# Reading a minibinder's interface with a sigma factor domain protein

The binder covers a mostly helical surface where hydrophobic patches lie among charged side chains. That surface belongs to an RNA polymerase sigma factor 70 region 4 type 2 domain-containing protein from Bacteroidota. Every structure and binding effect here is inferred by computation, not observed.

Target: MHLDFKEFSDEKLLLCLKNGNHMAFQYIFNKYWEKLYKNVYNVLYDKGLTEDVLQEVFSDIWLRKDTIEIRNLNAYLFKAVRNNALLKVRNKKFVAFNADMIEGLVLKPEIEMQFDKNELKLSIEHAMNHLPARCRAIFFMSRYQDYSISEIAAHFEISHRTVENQIHVALKHLRANLNITIFILLFS

Starting three-helix minibinder: SDDDDDESPELRQERREVAAQGIQQVKNAGAFRIKELAASGDPEGVRRMERRVALLAQVIARIFLN

The predicted pose of the binder on its target:
């Protein structure tokens, strides 16, 4: 039996989904995909990771359709993709920069308060994706990993003054971009 | 951590200025958002936003001042 979903409310679509209706699932997917994609891409700036986030969120909904309680589908989807996207940002930077560091922090998204803390921290770290790679690396070593200027200079085999200049460039860039990132976070 | 005497006073001051700017922006944007949520009758939203504002200010201080 095929239903015309164009006139269905999200509540009706979710009821069909709960009954295992693949066409309702596909309709929800198509209804929200582009809007969610744009939102996630603004966080990840990576086409493949963005698609992975959307696929993971929709797969989770399908797999849990008979037990999940969704009161507002739009709000649920945007929260789910944002949370998944922020985990991708953290994991990407962790792998690229500090693969062997703090193992326990990745495993603590279970409490709502800790989740909010991690979301905000990752959003600030995302603002730094606009920095040149070397500047970003030096800034992370200085501000997140507590390396001294001298230790960073030794690591990259550059002068103390060069390290300070790179941190200055990073601070200048963040100053220009941090305000916008904070605004978006608080209005999303 | 160790004594940070190898950081110039100018760079330290720049970090402080970035932190102050970011914290002030969090407070300003947060206050506006809290008013919006209160006007819409969402007291749980207000409480969540108050918590986010405080946390974001702490994170900014942690990253830039320490």
């Amino acid at each position: 039996m095929h239903l015309d979903f164009k006139e269905f409310s999200d509540e009706k679509l979710l009821l069909c989904l709960k009954n295992g209706n693949h066409m309702a699932f596909q309709y929800i997917f198509n209804k929200y995909w582009e809007k969610l994609y744009k939102n996630v891409y603004n966080v990840l700036y990576d086409k493949g990771l963005t698609e992975d986030v959307l696929q993971e969120v929709f797969s989770d909904i399908w797999l849990r359709k008979d037990t999940i309680e969704i009161r507002n589908l739009n709000a649920y989807l945007f929260k789910a993709v944002r949370n998944n996207a922020l985990l991708k940002v953290r994991n990407k930077k962790f792998v690229a920069f500090n693969a062997d560091m703090i193992e326990g922090l990745v495993l603590k998204p279970e409490i709502e308060m800790q989740f909010d803390k991690n979301e905000l921290k990752l959003s600030i770290e995302h603002a730094m994706n606009h920095l040149p790679a070397r500047c970003r690396a030096i800034f992370f070593m200085s501000r997140y990993q507590d390396y001294s200027i001298s230790e960073i200079a030794a690591h990259f085999e550059i002068s103390h003054r060069t390290v300070e200049n790179q941190i200055h460039v990073a601070l200048k860039h963040l100053r220009a971009n941090l305000n916008i990132t904070i605004f978006i976070l608080l209005f999303s | 951590s160790d004594d940070d005497d190898d950081e110039s006073p100018e760079l330290r001051q720049e970090r402080r200025e970035v932190a102050a700017q970011g914290i002030q922006q969090v407070k300003n944007a947060g206050a506006f958002r809290i008013k919006e949520l209160a006007a819409s009758g969402d007291p749980e939203g207000v409480r969540r936003m108050e918590r986010r504002v405080a946390l974001l200010a702490q994170v900014i201080a942690r990253i830039f001042l320490n």

Swaps are always in the binder, and each round is compared with the current lead, initially the starting design.

## Round 1

What does R51Q do in helix 3?

Predicted binding is unchanged, so the lead stays. Arg51 only grazes target Met113 and glutamine finds no steady partner, suggesting this charge contributes little.

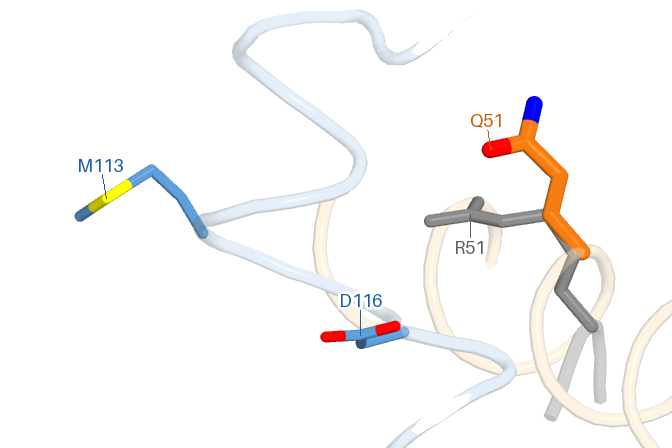
R51Q near target Met113 and Asp116, with the old side chain gray, the new orange and target residues blue. In every panel, a dashed line is a polar contact in that particular model; the text counts only contacts that most of the models share.

## Round 2

How does E14Q/V26F/V59Q fare?

Predicted binding is sharply reduced. In helix 2, Glu14 hydrogen-bonds to target His168 and Val26 rests on target Ile182; in helix 3, Val59 brushes target Ile124. The variant cannot be placed reliably, and no single swap can be blamed.

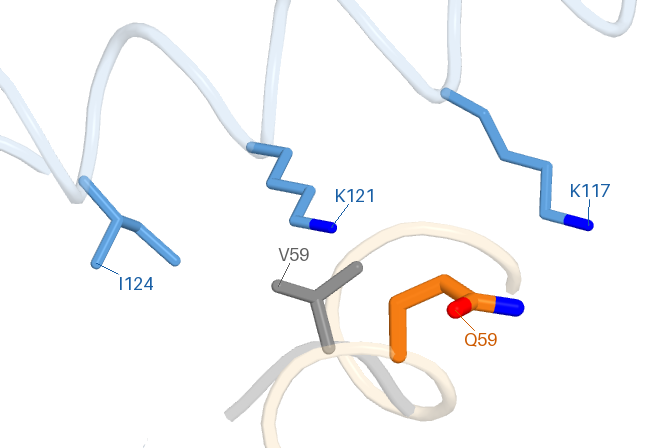
V59Q near target Lys117, Lys121 and Ile124.

## Round 3

What follows from S1D/Q25P/M49T?

The trio is predicted to weaken binding greatly, leaving no dependable pose. Terminal Ser1 hardly touches the target, but Gln25 meets target Asn179 and Ile182, and Met49 in helix 3 meets target Leu186. Proline may disrupt helix 2, though it is not tested alone.

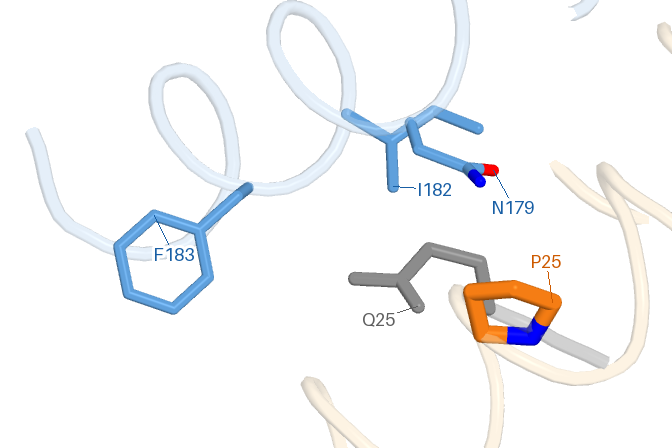
Q25P near target Asn179, Ile182 and Phe183.

## Round 4

What about G30A/R51Q/L55Q?

Predicted binding stays about level, and the lead stands. Positions 30 (helix 2) and 51 go from marginal contact to nothing steady. In helix 3, Gln55 meets target Met113 where leucine met target Leu120, so this position seems to tolerate polarity.

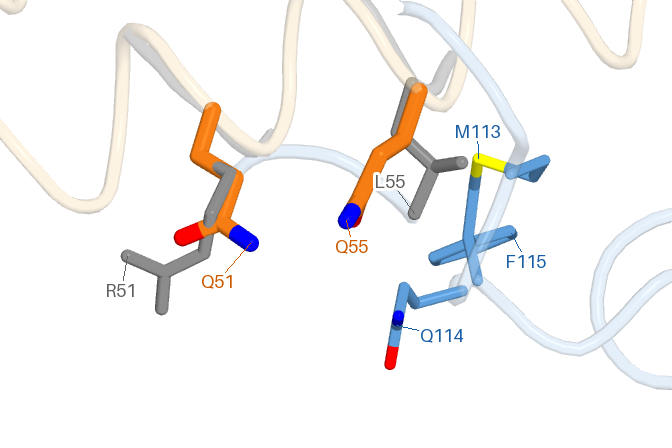
L55Q/R51Q near target Met113, Gln114 and Phe115.

## Round 5

What does S8D do in the loop before helix 2?

It is predicted to weaken binding greatly. Ser8 hydrogen-bonds to target Glu164 through both backbone and side chain. Aspartate keeps only the backbone bond and probably repels the glutamate.

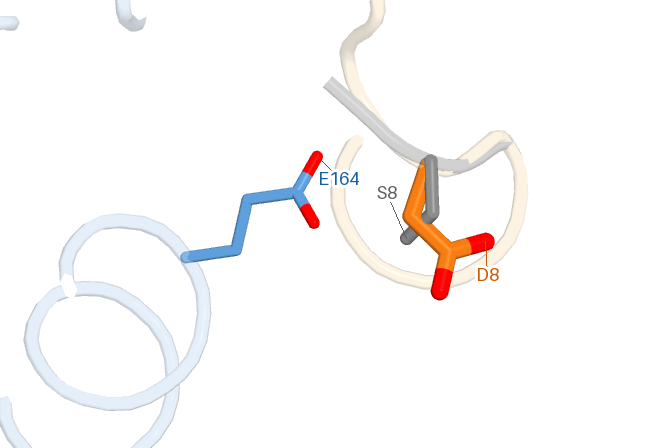
S8D beside target Glu164.

## Round 6

How does L11F fare in helix 2?

Predicted binding is reduced. Like leucine, phenylalanine lies against target Glu164, Ile167 and His168, but the pose shifts. Binder Glu17 loses its salt bridge to target Arg175, and Glu14 and Val18 leave target Leu171. The ring may be too bulky.

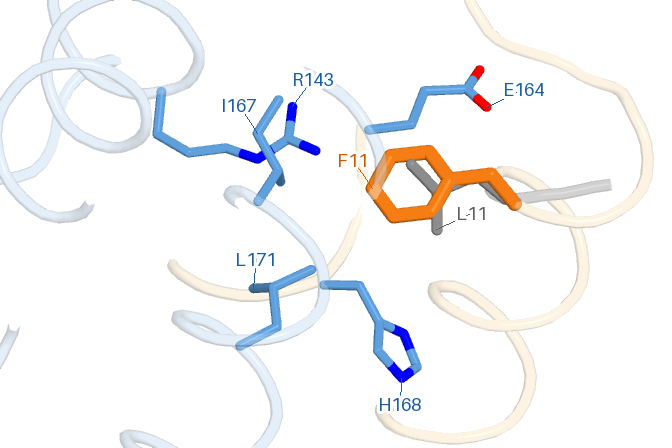
L11F among target Glu164, Ile167, His168 and Leu171.

## Round 7

What comes of V26T in helix 2?

Predicted binding is improved, making this the current lead. Valine packs against target Ile182, whereas the similarly shaped but polar threonine only skims Ile182 and Leu186. The pose shifts, and binder Asn28 gains a hydrogen bond to target Tyr45. The benefit may be indirect, since the local contacts do not explain it.

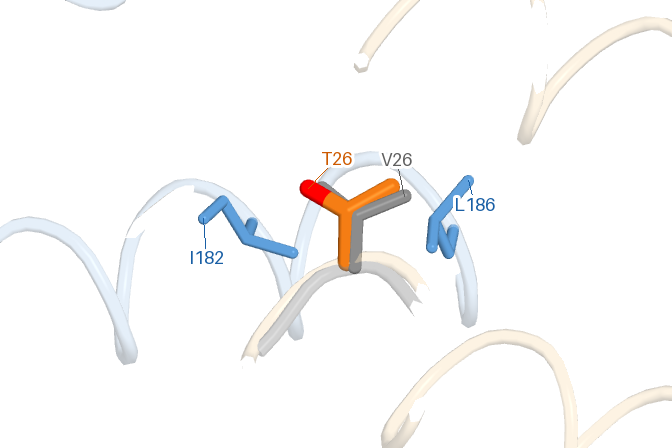
V26T near target Ile182 and Leu186.

## Round 8

What happens with R52F/V59W/N66D?

Predicted binding falls steeply. In helix 3, Phe52 cannot make arginine's hydrogen bond to the target's Leu185 backbone, and bulky Trp59 trades target Leu120 and Lys121 for Phe115. Terminal Asp66 keeps its backbone bond to target Arg143. The aromatics are plausible but unproven causes.

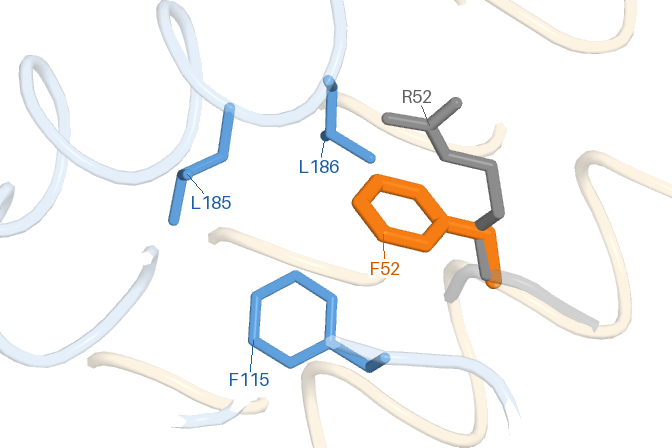
R52F near target Phe115, Leu185 and Leu186.

## Round 9

How does Q25L/A29V/I63F compare?

It is predicted to weaken binding. In helix 2, Leu25 loses glutamine's hydrogen bond to the target's Asn179 backbone, while Val29 packs on target Phe183, Leu186 and Phe187, more firmly than alanine did. In helix 3, Phe63 exchanges target Lys121 and Tyr144 for Leu120 and Ile124. The individual effects cannot be separated.

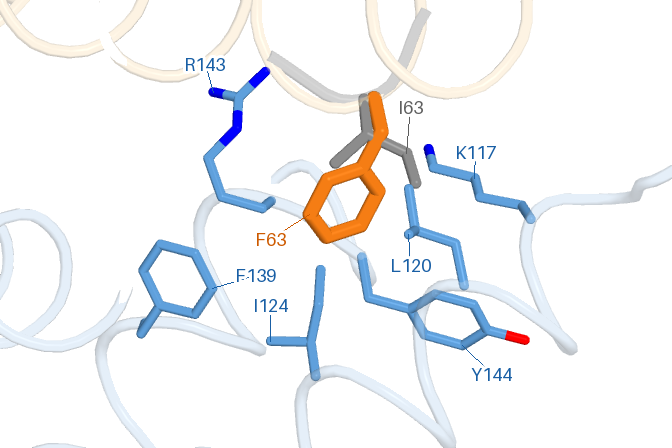
I63F among target Leu120, Ile124, Phe139 and Tyr144.

## Round 10

What does L11Y/R15K/F32I do in helix 2?

Predicted binding is greatly reduced, with no trustworthy pose. In the lead, Leu11 meets target Ile167, Arg15 meets target Arg143 and Leu171, and Phe32 nestles among target Val40, Phe78 and Phe187. Added bulk at 11 or the lost ring at 32 could each matter.

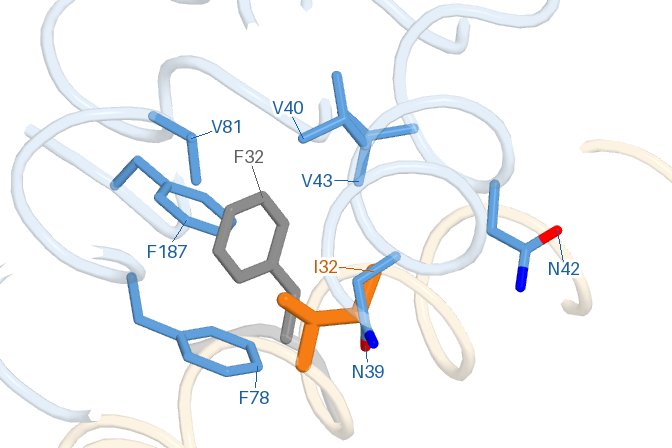
F32I near target Val40, Phe78 and Phe187.

## Round 11

And S8D/R33Q/L65F?

These swaps are predicted to weaken binding severely. The binder sits differently, and none of the new residues holds a steady contact. Ser8's bonds to target Glu164 vanish, as do Arg33's packing on target Phe187 and Leu65's light touch on target Arg143. S8D, costly alone, may account for much of this.

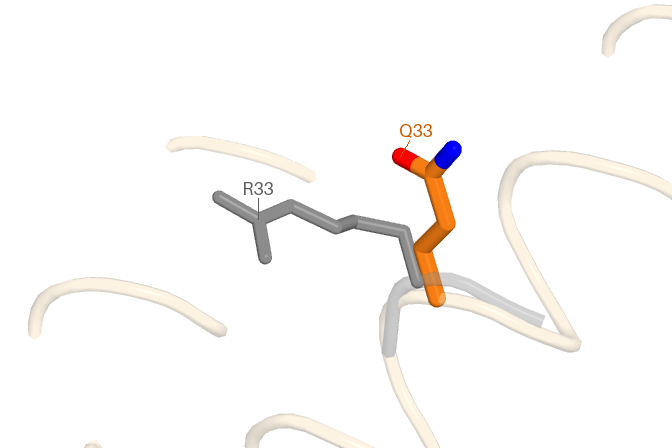
R33Q, with no target residue close enough to draw.

## Round 12

What does I63L do in helix 3?

Predicted binding is reduced. Leucine retains target Phe139, Tyr144 and the backbone bond to Arg143, but loses Lys121. Isoleucine's branching apparently suits this pose better.

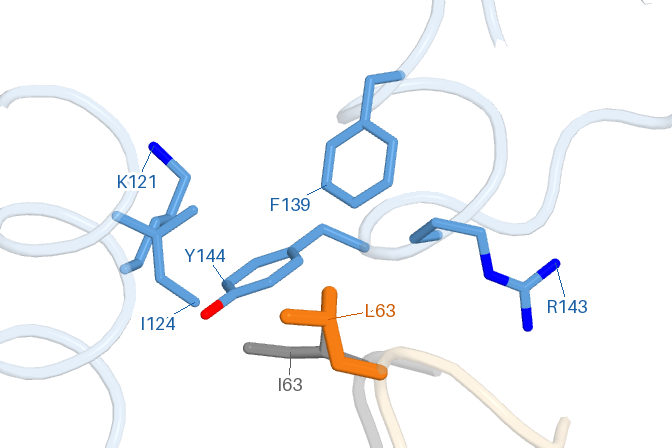
I63L among target Lys121, Phe139, Arg143 and Tyr144.

## Round 13

What results from A29V/L55S/V59L?

The combination is predicted to strengthen binding and becomes the current lead. Val29 packs against target Phe183, Leu186 and Phe187, which alanine only grazed. Ser55 gives up leucine's packing on target Phe115 and Lys117 but hydrogen-bonds to the Gln114 backbone. Leu59 keeps target Lys117 and Leu120. The pose shifts, Asn28's bond to target Tyr45 disappears, and no swap earns the credit alone.

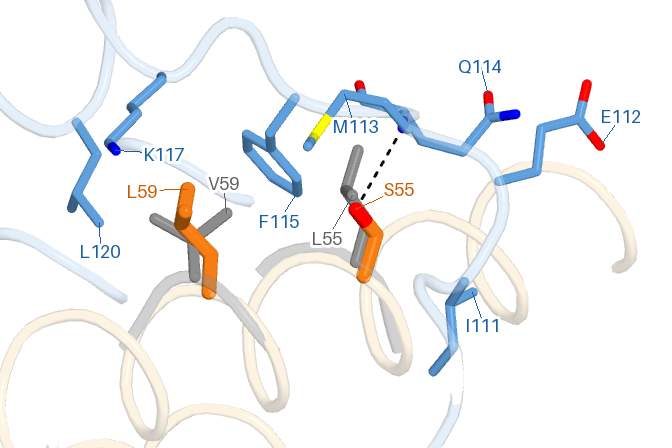
L55S/V59L near target Gln114, Phe115, Lys117 and Leu120.

## Round 14

How does D6N/A61L/I63M fare?

Predicted binding is reduced. In helix 1, Asn6 keeps aspartate's bonds to target Ser150 and His160. In helix 3, Leu61 loses alanine's faint contacts, and Met63 trades target Leu120 for Ile124. Binder Ser55 and Gln58 lose bonds to the target's backbone, which may contribute.

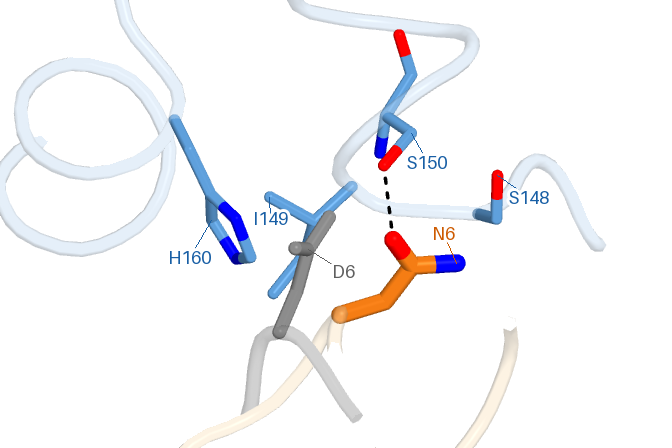
D6N near target Ser150 and His160.

## Round 15

What does I63L do on this lead?

Predicted binding is essentially unchanged, and the lead is kept. Leucine loses target Leu120 but retains Tyr144 and the backbone bond to Arg143. Here isoleucine has no Lys121 contact to lose, perhaps explaining the difference from round 12.

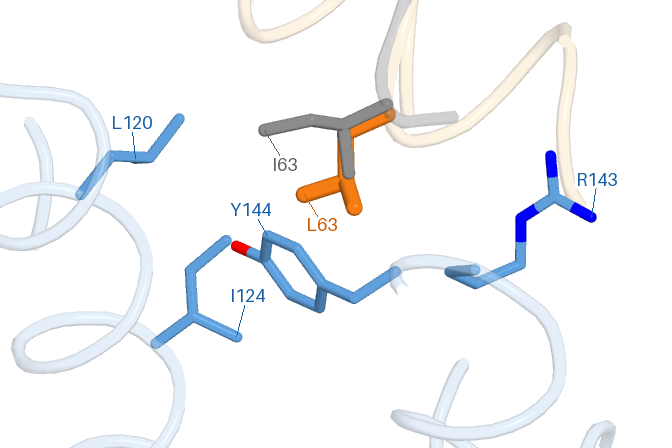
I63L among target Leu120, Arg143 and Tyr144.

## Round 16

What does R33E do in helix 2?

It is predicted to weaken binding sharply. Glutamate still touches target Phe187 but cannot donate arginine's hydrogen bond to the Leu186 backbone, and binder Phe32 slips off Phe187. Arginine's reach and donor groups probably matter.

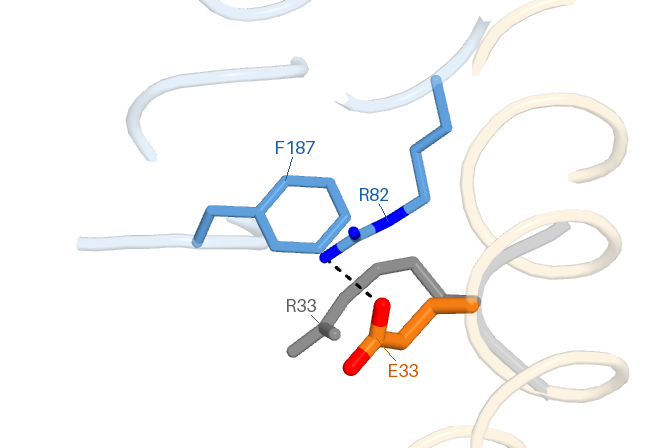
R33E near target Arg82 and Phe187.

## What this target wants

The best design comes from round 13 and carries V26T/A29V/L55S/V59L. Its predicted binding is greatly improved over the start, with a confidently modelled interface.

Final sequence: SDDDDDESPELRQERREVAAQGIQQTKNVGAFRIKELAASGDPEGVRRMERRVASLAQLIARIFLN

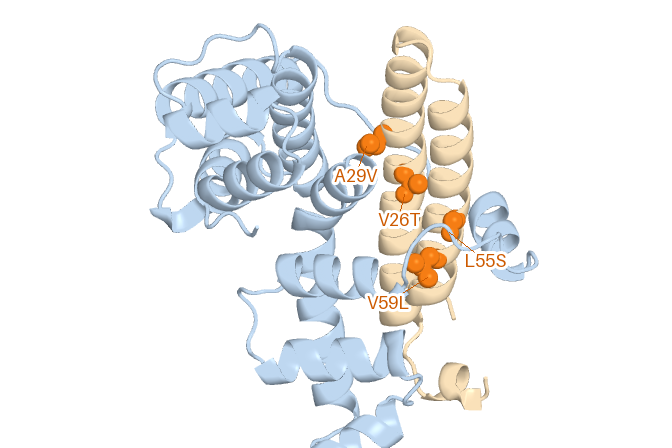
The final complex, with the target pale blue, the binder pale orange and changed side chains as orange spheres.

The predictions favor a small hydrogen-bonding serine at binder position 8, facing target Glu164, leucine at 11 against target Ile167, and arginine at 33 reaching the target's Leu186 backbone. They prefer threonine to valine at 26, and isoleucine at 63 matches or beats leucine against target Tyr144. Val29, Ser55 and Leu59 are favored as a set, pairing moderate hydrophobic side chains with a small polar one.

The modelled interface also rests on binder Glu14 and Glu17 pairing with target His168 and Arg175, Gln25 and Arg52 bonding to the target's backbone, and aromatic Phe32 and Phe64 covering hydrophobic patches, though none is tested alone.

The predictions argue against acids at 8 or 33 and an aromatic ring at 11. Proline at 25 and aromatics at 26, 52, 59 or 63 also look risky, but appear only alongside other swaps.